Nanobody variants against the hydrogenase chaperone HybE

Target, the [NiFe]-hydrogenase assembly chaperone HybE from Pseudomonadota: MSDKAPTSWQFDPASALMQRCSAMSEGLPVNPALTAEVCWCVKERGDWLAGGIAPGFVRIFLLPGGGELWGDIPLGQQRYLALGSMDWRFVAAHDSELGDYQYVDLVQPISQVLGMAAARLLVGDARLALGLGAPVAVVGDEPRQPVSRRGFLRALSGRR

Starting nanobody: QVQLVESGGGLVQAGGSLRLSCAASGNIFSIYTMGWYRQTPGSQRELVATIRRSKVLRAGNTNYVDSVKGRFTISGDNAKNTVYLQMSSLKPEDTAVYYCNLRFALPGMRGESDYWGQGTQVTVSS

Backbone model:
Amino acid sequence: MSDKAPTSWQFDPASALMQRCSAMSEGLPVNPALTAEVCWCVKERGDWLAGGIAPGFVRIFLLPGGGELWGDIPLGQQRYLALGSMDWRFVAAHDSELGDYQYVDLVQPISQVLGMAAARLLVGDARLALGLGAPVAVVGDEPRQPVSRRGFLRALSGRR
Amino acid sequence: QVQLVESGGGLVQAGGSLRLSCAASGNIFSIYTMGWYRQTPGSQRELVATIRRSKVLRAGNTNYVDSVKGRFTISGDNAKNTVYLQMSSLKPEDTAVYYCNLRFALPGMRGESDYWGQGTQVTVSS
């Protein structure tokens, strides 16, 4: 019996996503200046949005967390999702280890991206355009009292 | 969020030259298009020239309206987020208020953000 990816991610999927980014590039044109990196991953209305880089792409990812953003669509189909003040065209896909996900490609062709620093800027721009804002610092598990509010789940949209 | 400051307008004789500048500041994305539009009273703004700016992609493109090709040149300084419109062989019909525009759009999103300067007057006397 093969292991199956979760149908809904209860915990931050960033590490799992990062482990799959190179495999997701197989069969795509690649830019050898790019390597796998998940730049950000946040929970939004109960589902996971992430910005990621790989040799074959610079992408926004949506992964199901049991929330309201995820909507099933057939593999390879697309739909628009309103995030920030814009509509975003997500394409449905499947990975044998990650399970079902949806994505937006932020650049085509991938050969136009200058390198990792450029890819990170583009992924950062996408986070802002999605209305997720700058990440709020997460209070670490360090054994001390933070001076500012920490340990709280952050609302992304309209906060900072 | 983004401010555009135009400069370089003024009065010039037909056949003369003028250089407009537009400096962008604020939260500037890594890919954007800047351009110049112009407007006379009672008319819609018309495109003059655009240039795509990118810190992340290999190539940018310029575009011009036919009536200014060969006479106007748009260029940019990436370090300053500034674009210039070099206007040569000016004609009285080039008289207008010139507006700087900055437009942001990413692949995969539908819609765009537009920002406009306040405009600078160019007057070409015969």
């Amino acid at each position: 019996m093969s292991d199956k990816a979760p149908t809904s991610w209860q915990f931050d999927p960033a590490s799992a996503l990062m482990q799959r980014c190179s495999a997701m590039s197989e069969g795509l044109p690649v830019n050898p200046a790019l390597t796998a990196e998940v730049c950000w991953c946040v929970k939004e209305r109960g589902d996971w949005l992430a910005g990621g880089i790989a040799p074959g792409f610079v992408r926004i990812f949506l992964l199901p967390g049991g929330g309201e953003l995820w909507g099933d669509i057939p593999l390879g189909q697309q739909r628009y999702l309103a995030l920030g003040s814009m509509d975003w065209r997500f394409v449905a896909a499947h990975d044998s280890e990650l399970g079902d996900y949806q994505y937006v490609d932020l650049v085509q062709p991938i050969s136009q991206v200058l390198g990792m620093a450029a890819a990170r800027l583009l992924v950062g721009d996408a986070r802002l355009a999605l209305g997720l804002g700058a990440p709020v610092a997460v209070v670490g598990d360090e054994p001390r009292q933070p001076v500012s509010r920490r340990g709280f789940l952050r609302a992304l949209s309209g906060r900072r | 969020q983004v401010q555009l400051v135009e400069s370089g307008g003024g009065l010039v004789q037909a056949g003369g030259s003028l250089r407009l500048s537009c400096a962008a500041s604020g939260n500037i994305f890594s890919i954007y298009t800047m351009g110049w539009y112009r407007q006379t009273p009672g008319s819609q703004r018309e495109l003059v020239a655009t240039i795509r700016r990118s810190k992340v992609l290999r190539a940018g493109n310029t575009n011009y309206v036919d009536s200014v090709k060969g006479r106007f040149t748009i260029s940019g300084d990436n370090a300053k987020n500034t674009v210039y419109l070099q206007m040569s062989s000016l004609k009285p019909e080039d008289t207008a208020v010139y507006y700087c525009n900055l437009r942001f759009a990413l692949p995969g999103m539908r819609g765009e953000s537009d920002y406009w300067g306040q405009g600078t007057q160019v007057t070409v006397s015969s």

At the start, the binder's CDR1 meets a target helix at Asp125, CDR2 follows the target loop around Gln112 and Leu114, and CDR3 pairs with the target strand carrying Asp87 and Arg89. Numbering is sequential along each chain, with no antibody scheme. Every edit is to the binder, and the parent is the best design so far. All structures and binding effects here are computed, and none has been measured.

1. Ser30Thr/Lys55Tyr/Gly108Ala, one edit in each CDR, is predicted to impair binding. In the parent, Ser30 hydrogen-bonds to target Asp125, Gly108 pairs backbones with target Arg89, and Lys55 only grazes the surface. The variant cannot be placed reliably, so its contacts are unknown and no single edit can be blamed.

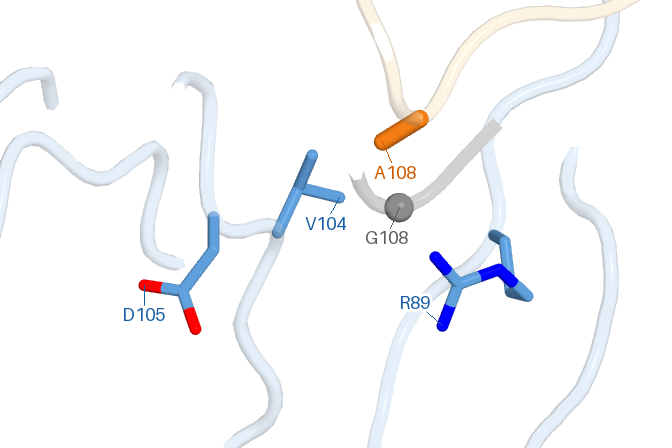
Gly108Ala, with the old residue in gray, the new one in orange, and target Arg89, Val104 and Asp105 in blue. Here and below, any dashes link polar atoms that lie close in one sampled model; the text follows the consensus of the predictions, so the two can differ.

2. Phe29Leu/Arg58Tyr/Gly111Asn, again spanning the three CDRs, leaves predicted affinity about unchanged, and the parent stays. The smaller Leu29 keeps target Asp125 but loses target Leu128. Tyr58 retains the backbone pairing with target Gln112 and trades a hydrogen bond to target Ser111 for packing against target Leu114. Gains and losses may cancel.

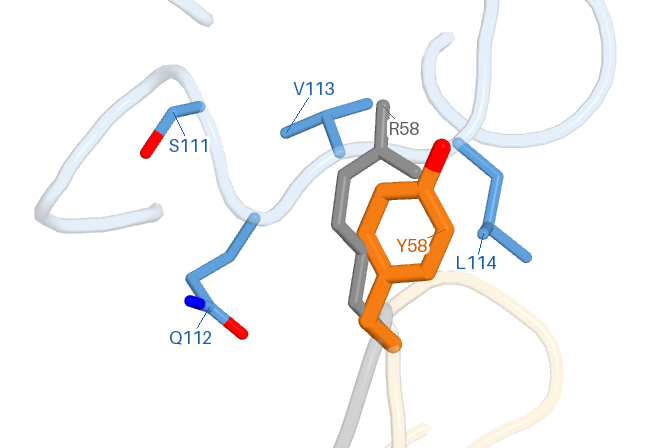
Arg58Tyr beside target Ser111, Gln112, Val113 and Leu114.

3. For Leu57Tyr in CDR2, the predicted effect is positive, and the variant becomes the parent. Leucine touches target Gln112 and Val113, tyrosine only the former. The binder shifts, bringing Lys55 onto target Leu121 and Val56 onto target Leu122, while Arg58 loses its hydrogen bonds to the target loop. The benefit may come from better seating against the helix's nonpolar face.

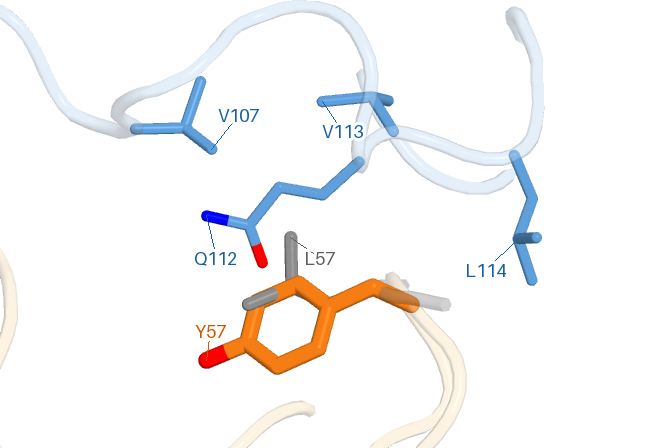
Leu57Tyr with target Val107, Gln112, Val113 and Leu114.

4. With Gly108Arg in CDR3, predicted affinity is much lower. The backbone bond to target Arg89 survives, but the new side chain lies against that same arginine, and the pose moves. Repulsion between the positive charges probably adds to the cost of putting bulk where glycine has none.

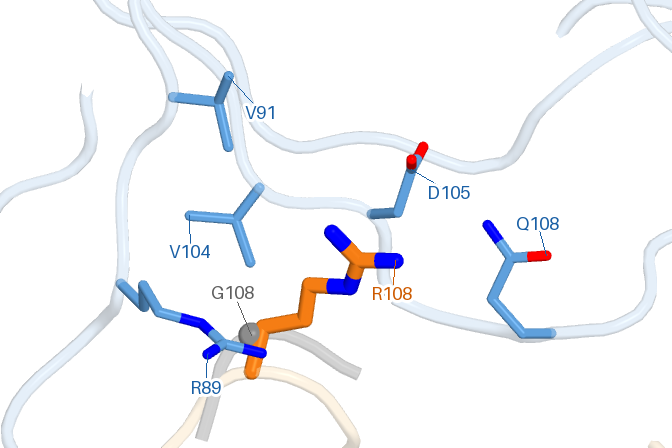
Gly108Arg among target Arg89, Val104, Asp105 and Gln108.

5. Phe104Leu in CDR3 has a negative predicted effect. The phenylalanine has no steady target contact, and the leucine merely brushes target Met86. The binder nevertheless shifts, and its Leu106 leaves target Ala126. The ring may help shape CDR3, though the direct contacts do not explain the result.

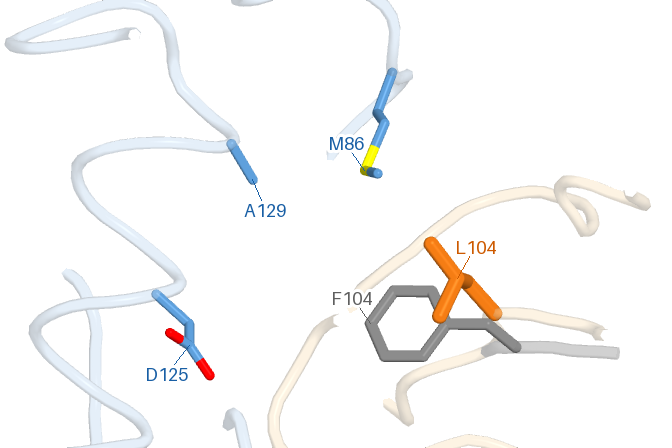
Phe104Leu near target Met86, Asp125 and Ala129.

6. Phe29Asp/Ser30Thr/Gly108Ala, in CDR1 and CDR3, is predicted to impair binding severely. No dependable pose emerges. The parent's Phe29 rests against target Asp125, so an aspartate there could set two negative charges together. The other two edits also occur in variant 1, which likewise cannot be placed, so they remain suspects.

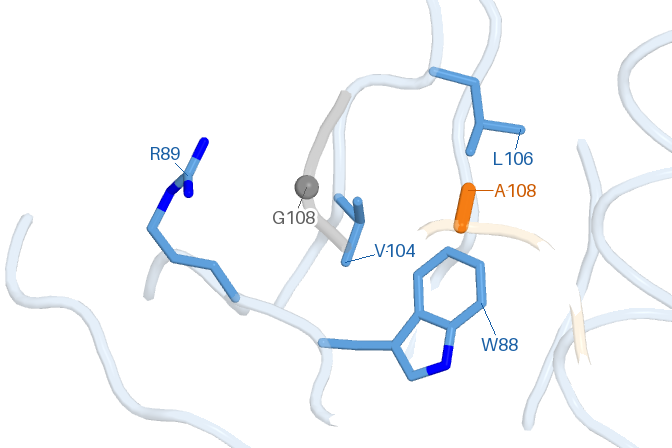
Gly108Ala laid onto the earlier design's pose, with target Trp88, Arg89, Val104 and Leu106.

7. Phe29Leu alone, in CDR1, lowers predicted affinity. Both side chains contact target Asp125. Elsewhere, binder Arg58 gains packing with target Leu114 and binder Arg110 loses it with target Asp87. A broad aromatic ring may cover the helix better than leucine, although the local contacts show no difference.

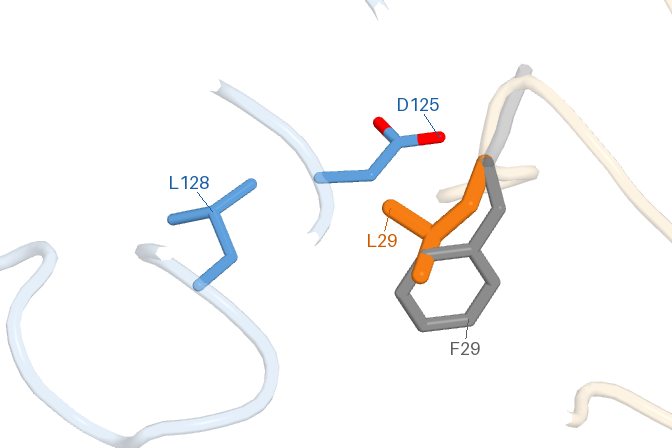
Phe29Leu beside target Asp125 and Leu128.

8. The predicted effect of Leu106Phe in CDR3 is negative. Like the leucine, the ring touches target Trp88 and the target's own Leu106, but it exchanges target Ala126 for Leu122 and Asp125 on the same helix. The pose shifts, and binder Met109 loses target Trp88. The extra bulk seems to displace neighbouring packing.

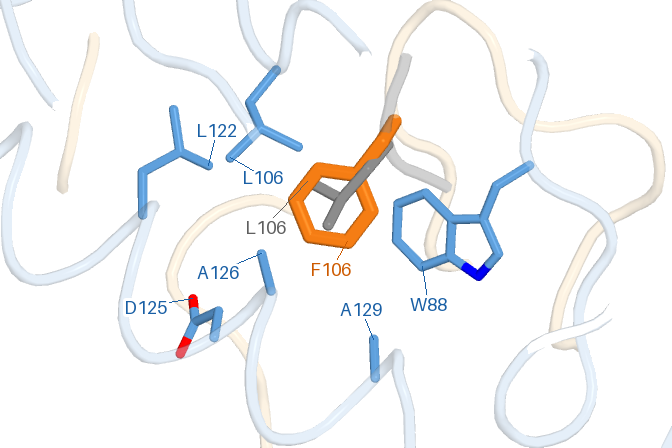
Leu106Phe, with the old binder laid onto the new pose, among target Trp88, Leu106, Leu122, Asp125 and Ala126.

9. Ser113His in CDR3 is predicted to improve binding and is carried forward. Serine hardly reaches target Met86, whereas the histidine ring packs against it. In the adjusted pose, binder Phe104 also meets that methionine, Ile31 reaches target Leu122, and Pro107 reaches target Val107. Flanking a nonpolar methionine with rings plausibly accounts for part of the gain.

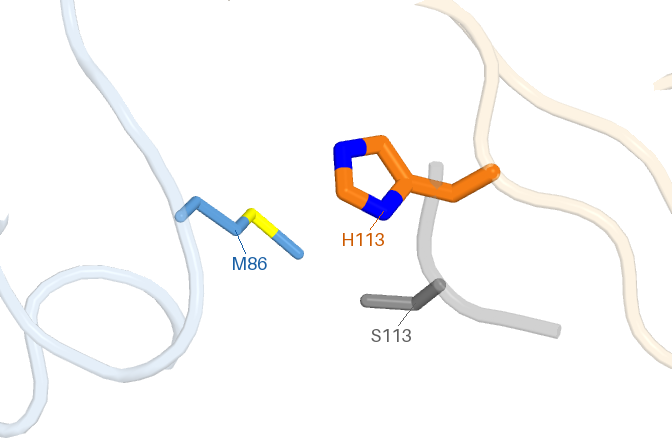
Ser113His next to target Met86.

10. Ile31Val/Tyr57Phe/Pro107Asp, one edit per CDR, gives lower predicted affinity. Val31 loses packing with target Leu122 but gains a backbone hydrogen bond to target Asp125, and Phe57 keeps the tyrosine's contacts. Asp107 bonds to the backbone of target Leu106 and Gln108 while giving up the bond to target Arg89. A charge beside nonpolar residues, or the loss of proline's rigidity, may be costly, but neither is isolated.

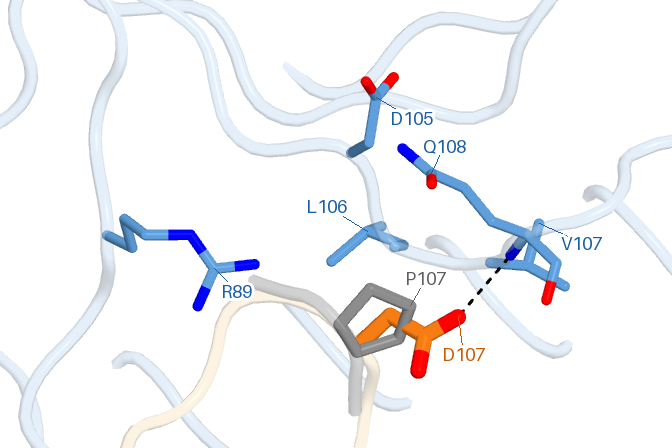
Pro107Asp with target Arg89, Leu106, Val107 and Gln108.

11. Tyr32Asn in CDR1 is predicted to be roughly neutral and is not adopted here. Neither residue makes a lasting contact with the target, which fits a position outside the interface.

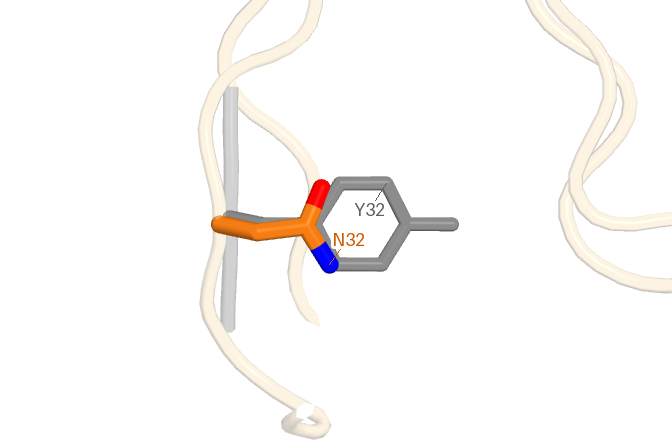
Tyr32Asn, with no target residue close enough to be drawn.

12. With Ser30Asn/Arg53Leu/Tyr57Ile, in CDR1 and CDR2, predicted affinity is higher, and all three edits enter the parent. Asn30 keeps serine's hydrogen bonds to target Asp125 and adds packing against it. Position 53 has no steady contact either way, while Ile57 keeps target Gln112 and loses target Val107. Binder Phe29 gains target Ala126, and binder Arg58 regains its bond to target Ser111. This variant alone cannot divide the credit.

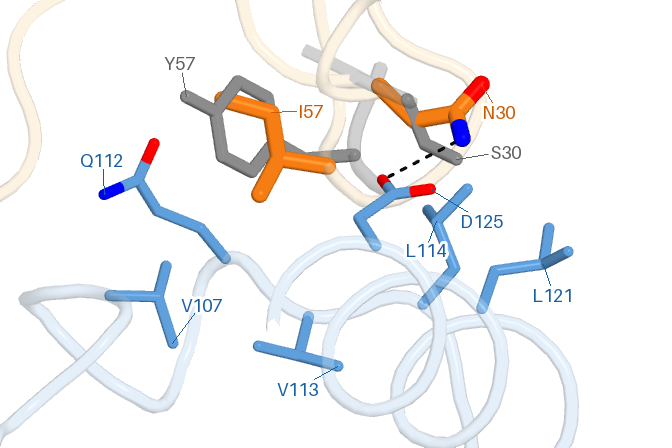
Ser30Asn and Tyr57Ile with target Val107, Gln112, Leu121 and Asp125.

13. Gly108Glu in CDR3 has a strongly negative predicted effect. Glutamate forms a salt bridge with target Arg89, yet glycine's backbone bond to target Asp105 disappears, and neighbouring Pro107 loses its hold on target Arg89 and Gln108. Since both charges fare badly here, the likelier requirement is glycine's small size or backbone freedom.

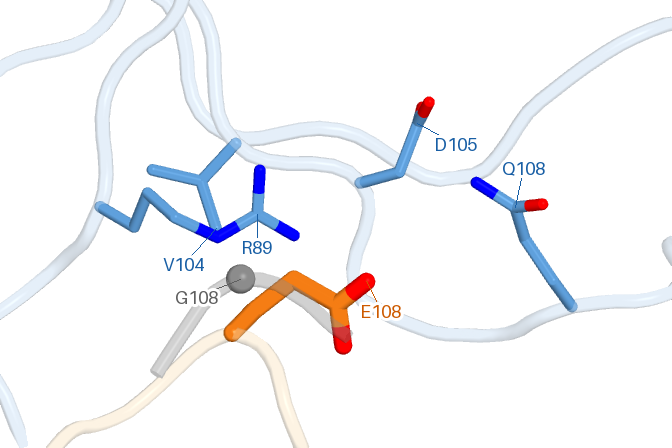
Gly108Glu among target Arg89, Val104, Asp105 and Gln108.

14. Asn30Ser, a reversion in CDR1, is predicted to impair binding. The hydrogen bonds to target Asp125 remain, and only the packing against it goes. This isolates a contribution from Asn30, whose larger amide probably fits the aspartate more closely while still bonding to it.

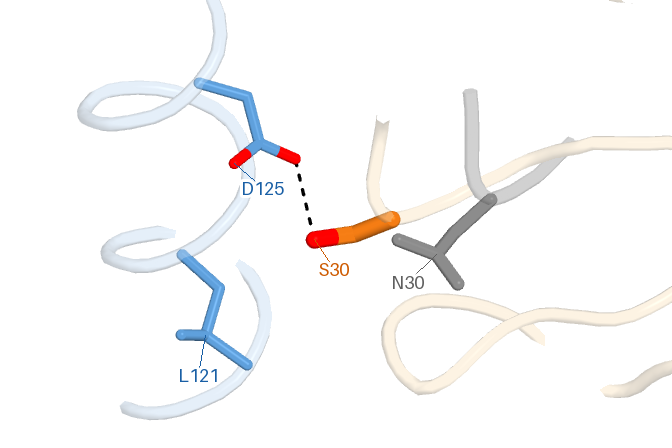
Asn30Ser beside target Leu121 and Asp125.

15. For Ile28Tyr/Lys55Met/Val56Asp, in CDR1 and CDR2, predicted affinity is far lower. Tyr28 gains packing with target Asp125 and Leu128, but Met55 loses target Leu121. Asp56 gives up both target Ala118 and the backbone bond to target Leu114, and the binder shifts. A carboxylate on this nonpolar patch is a likely cause, though it is not tested alone.

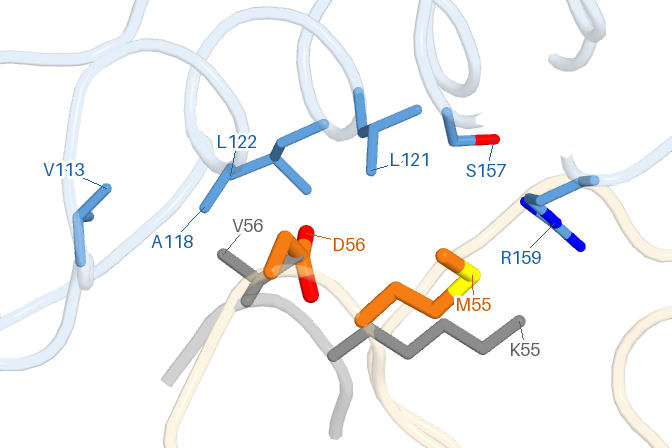
Val56Asp and Lys55Met with target Val113, Ala118, Leu121 and Leu122.

16. Val56Leu/Leu106Ala/Arg110Asn, in CDR2 and CDR3, is predicted to impair binding greatly. The variant's placement is too uncertain to read contacts from. In the parent, Val56 fits against target Ala118 and Leu122, binder Leu106 makes only glancing contact, and Arg110 lies against target Tyr80 and forms a salt bridge with target Asp87. Asparagine cannot supply that charge, but the other edits may also matter.

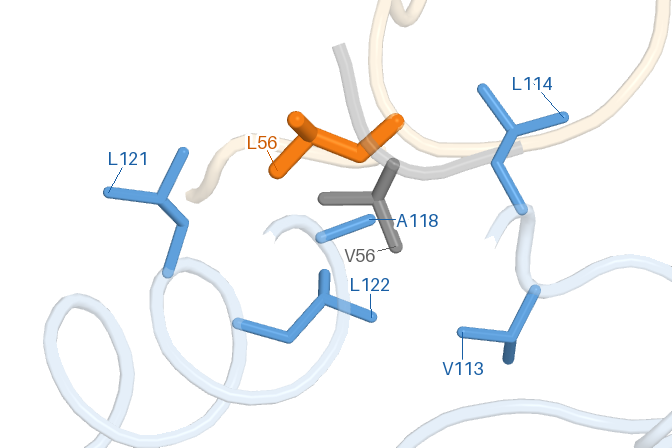
Val56Leu near target Leu114, Ala118, Leu121 and Leu122.

17. Ile28Tyr/Tyr32Asn/Asp114Glu, in CDR1 and CDR3, has a positive predicted effect and becomes the parent. Position 28 only skims target Asp125 before and after, and the other two have no steady target contact. Binder Arg58 even loses target Ser111 and Leu114. The contacts do not explain this gain.

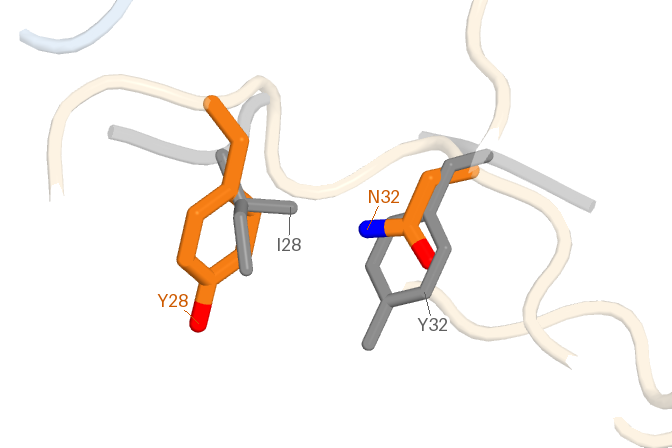
Ile28Tyr and Tyr32Asn, with no target residue near enough to be drawn.

18. Ile57Leu/Pro107Val/His113Tyr, in CDR2 and CDR3, lowers predicted affinity sharply. Leu57 adds target Val113, and Tyr113 keeps target Met86 while bonding to the backbone of target Gly84 and Ala129. Val107 swaps the bond to target Arg89 for one to target Leu106. The pose shifts, drawing binder Phe29 and Ile31 off target Leu122, which may outweigh the new contacts.

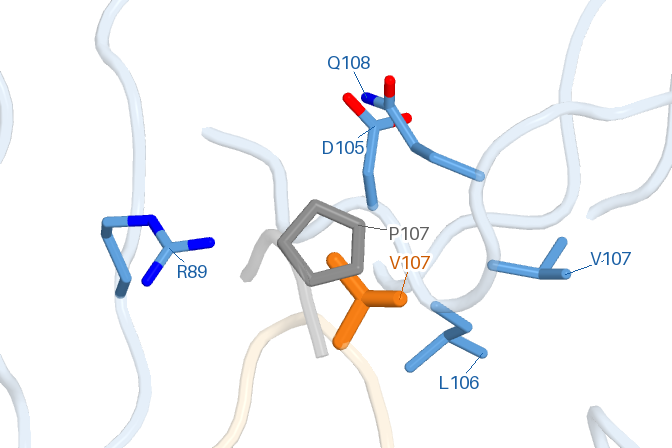
Pro107Val with target Arg89, Leu106, Val107 and Gln108.

The best design is variant 17, which carries Ile28Tyr/Ser30Asn/Tyr32Asn/Arg53Leu/Leu57Ile/Ser113His/Asp114Glu. Its predicted affinity is far higher than the starting design's, and its interface is modelled with confidence.

Final nanobody: QVQLVESGGGLVQAGGSLRLSCAASGNYFNINTMGWYRQTPGSQRELVATIRLSKVIRAGNTNYVDSVKGRFTISGDNAKNTVYLQMSSLKPEDTAVYYCNLRFALPGMRGEHEYWGQGTQVTVSS

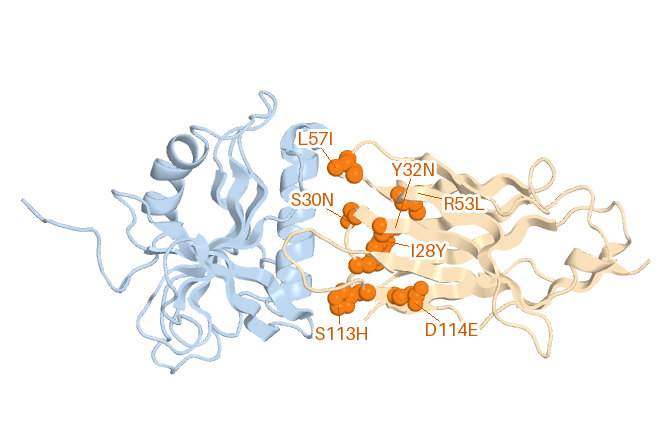
The whole final complex, with the target in pale blue, the binder in pale orange, and side chains that differ from the start as orange spheres.

The predictions favor a binder that covers the target helix while pairing with the target strand. On the helix, they favor aromatic Phe29, lying between target Trp88 and the helix, and Asn30, whose amide both bonds to and packs against target Asp125. In CDR2, small nonpolar Val56 suits target Ala118 and Leu122, with Lys55 against target Leu121 and Ile57 against target Gln112.

Along the strand, the favored CDR3 keeps Pro107 and Gly108 for backbone hydrogen bonds, Met109 against target Met86 and Trp88, and positively charged Arg110 opposite target Asp87. It also places the rings of Phe104 and His113 at target Met86. Single edits support the choices at binder positions 29, 30, 104, 108 and 113, while the others rest on contacts or combined edits.

The predictions disfavor a side chain at binder position 108, even one that forms a salt bridge, as well as phenylalanine at 106 and leucine at 29 or 104. Less certainly, they disfavor aspartate at 29, 56 or 107. An added contact appears worthwhile mainly when the backbone pairing and helix packing survive it.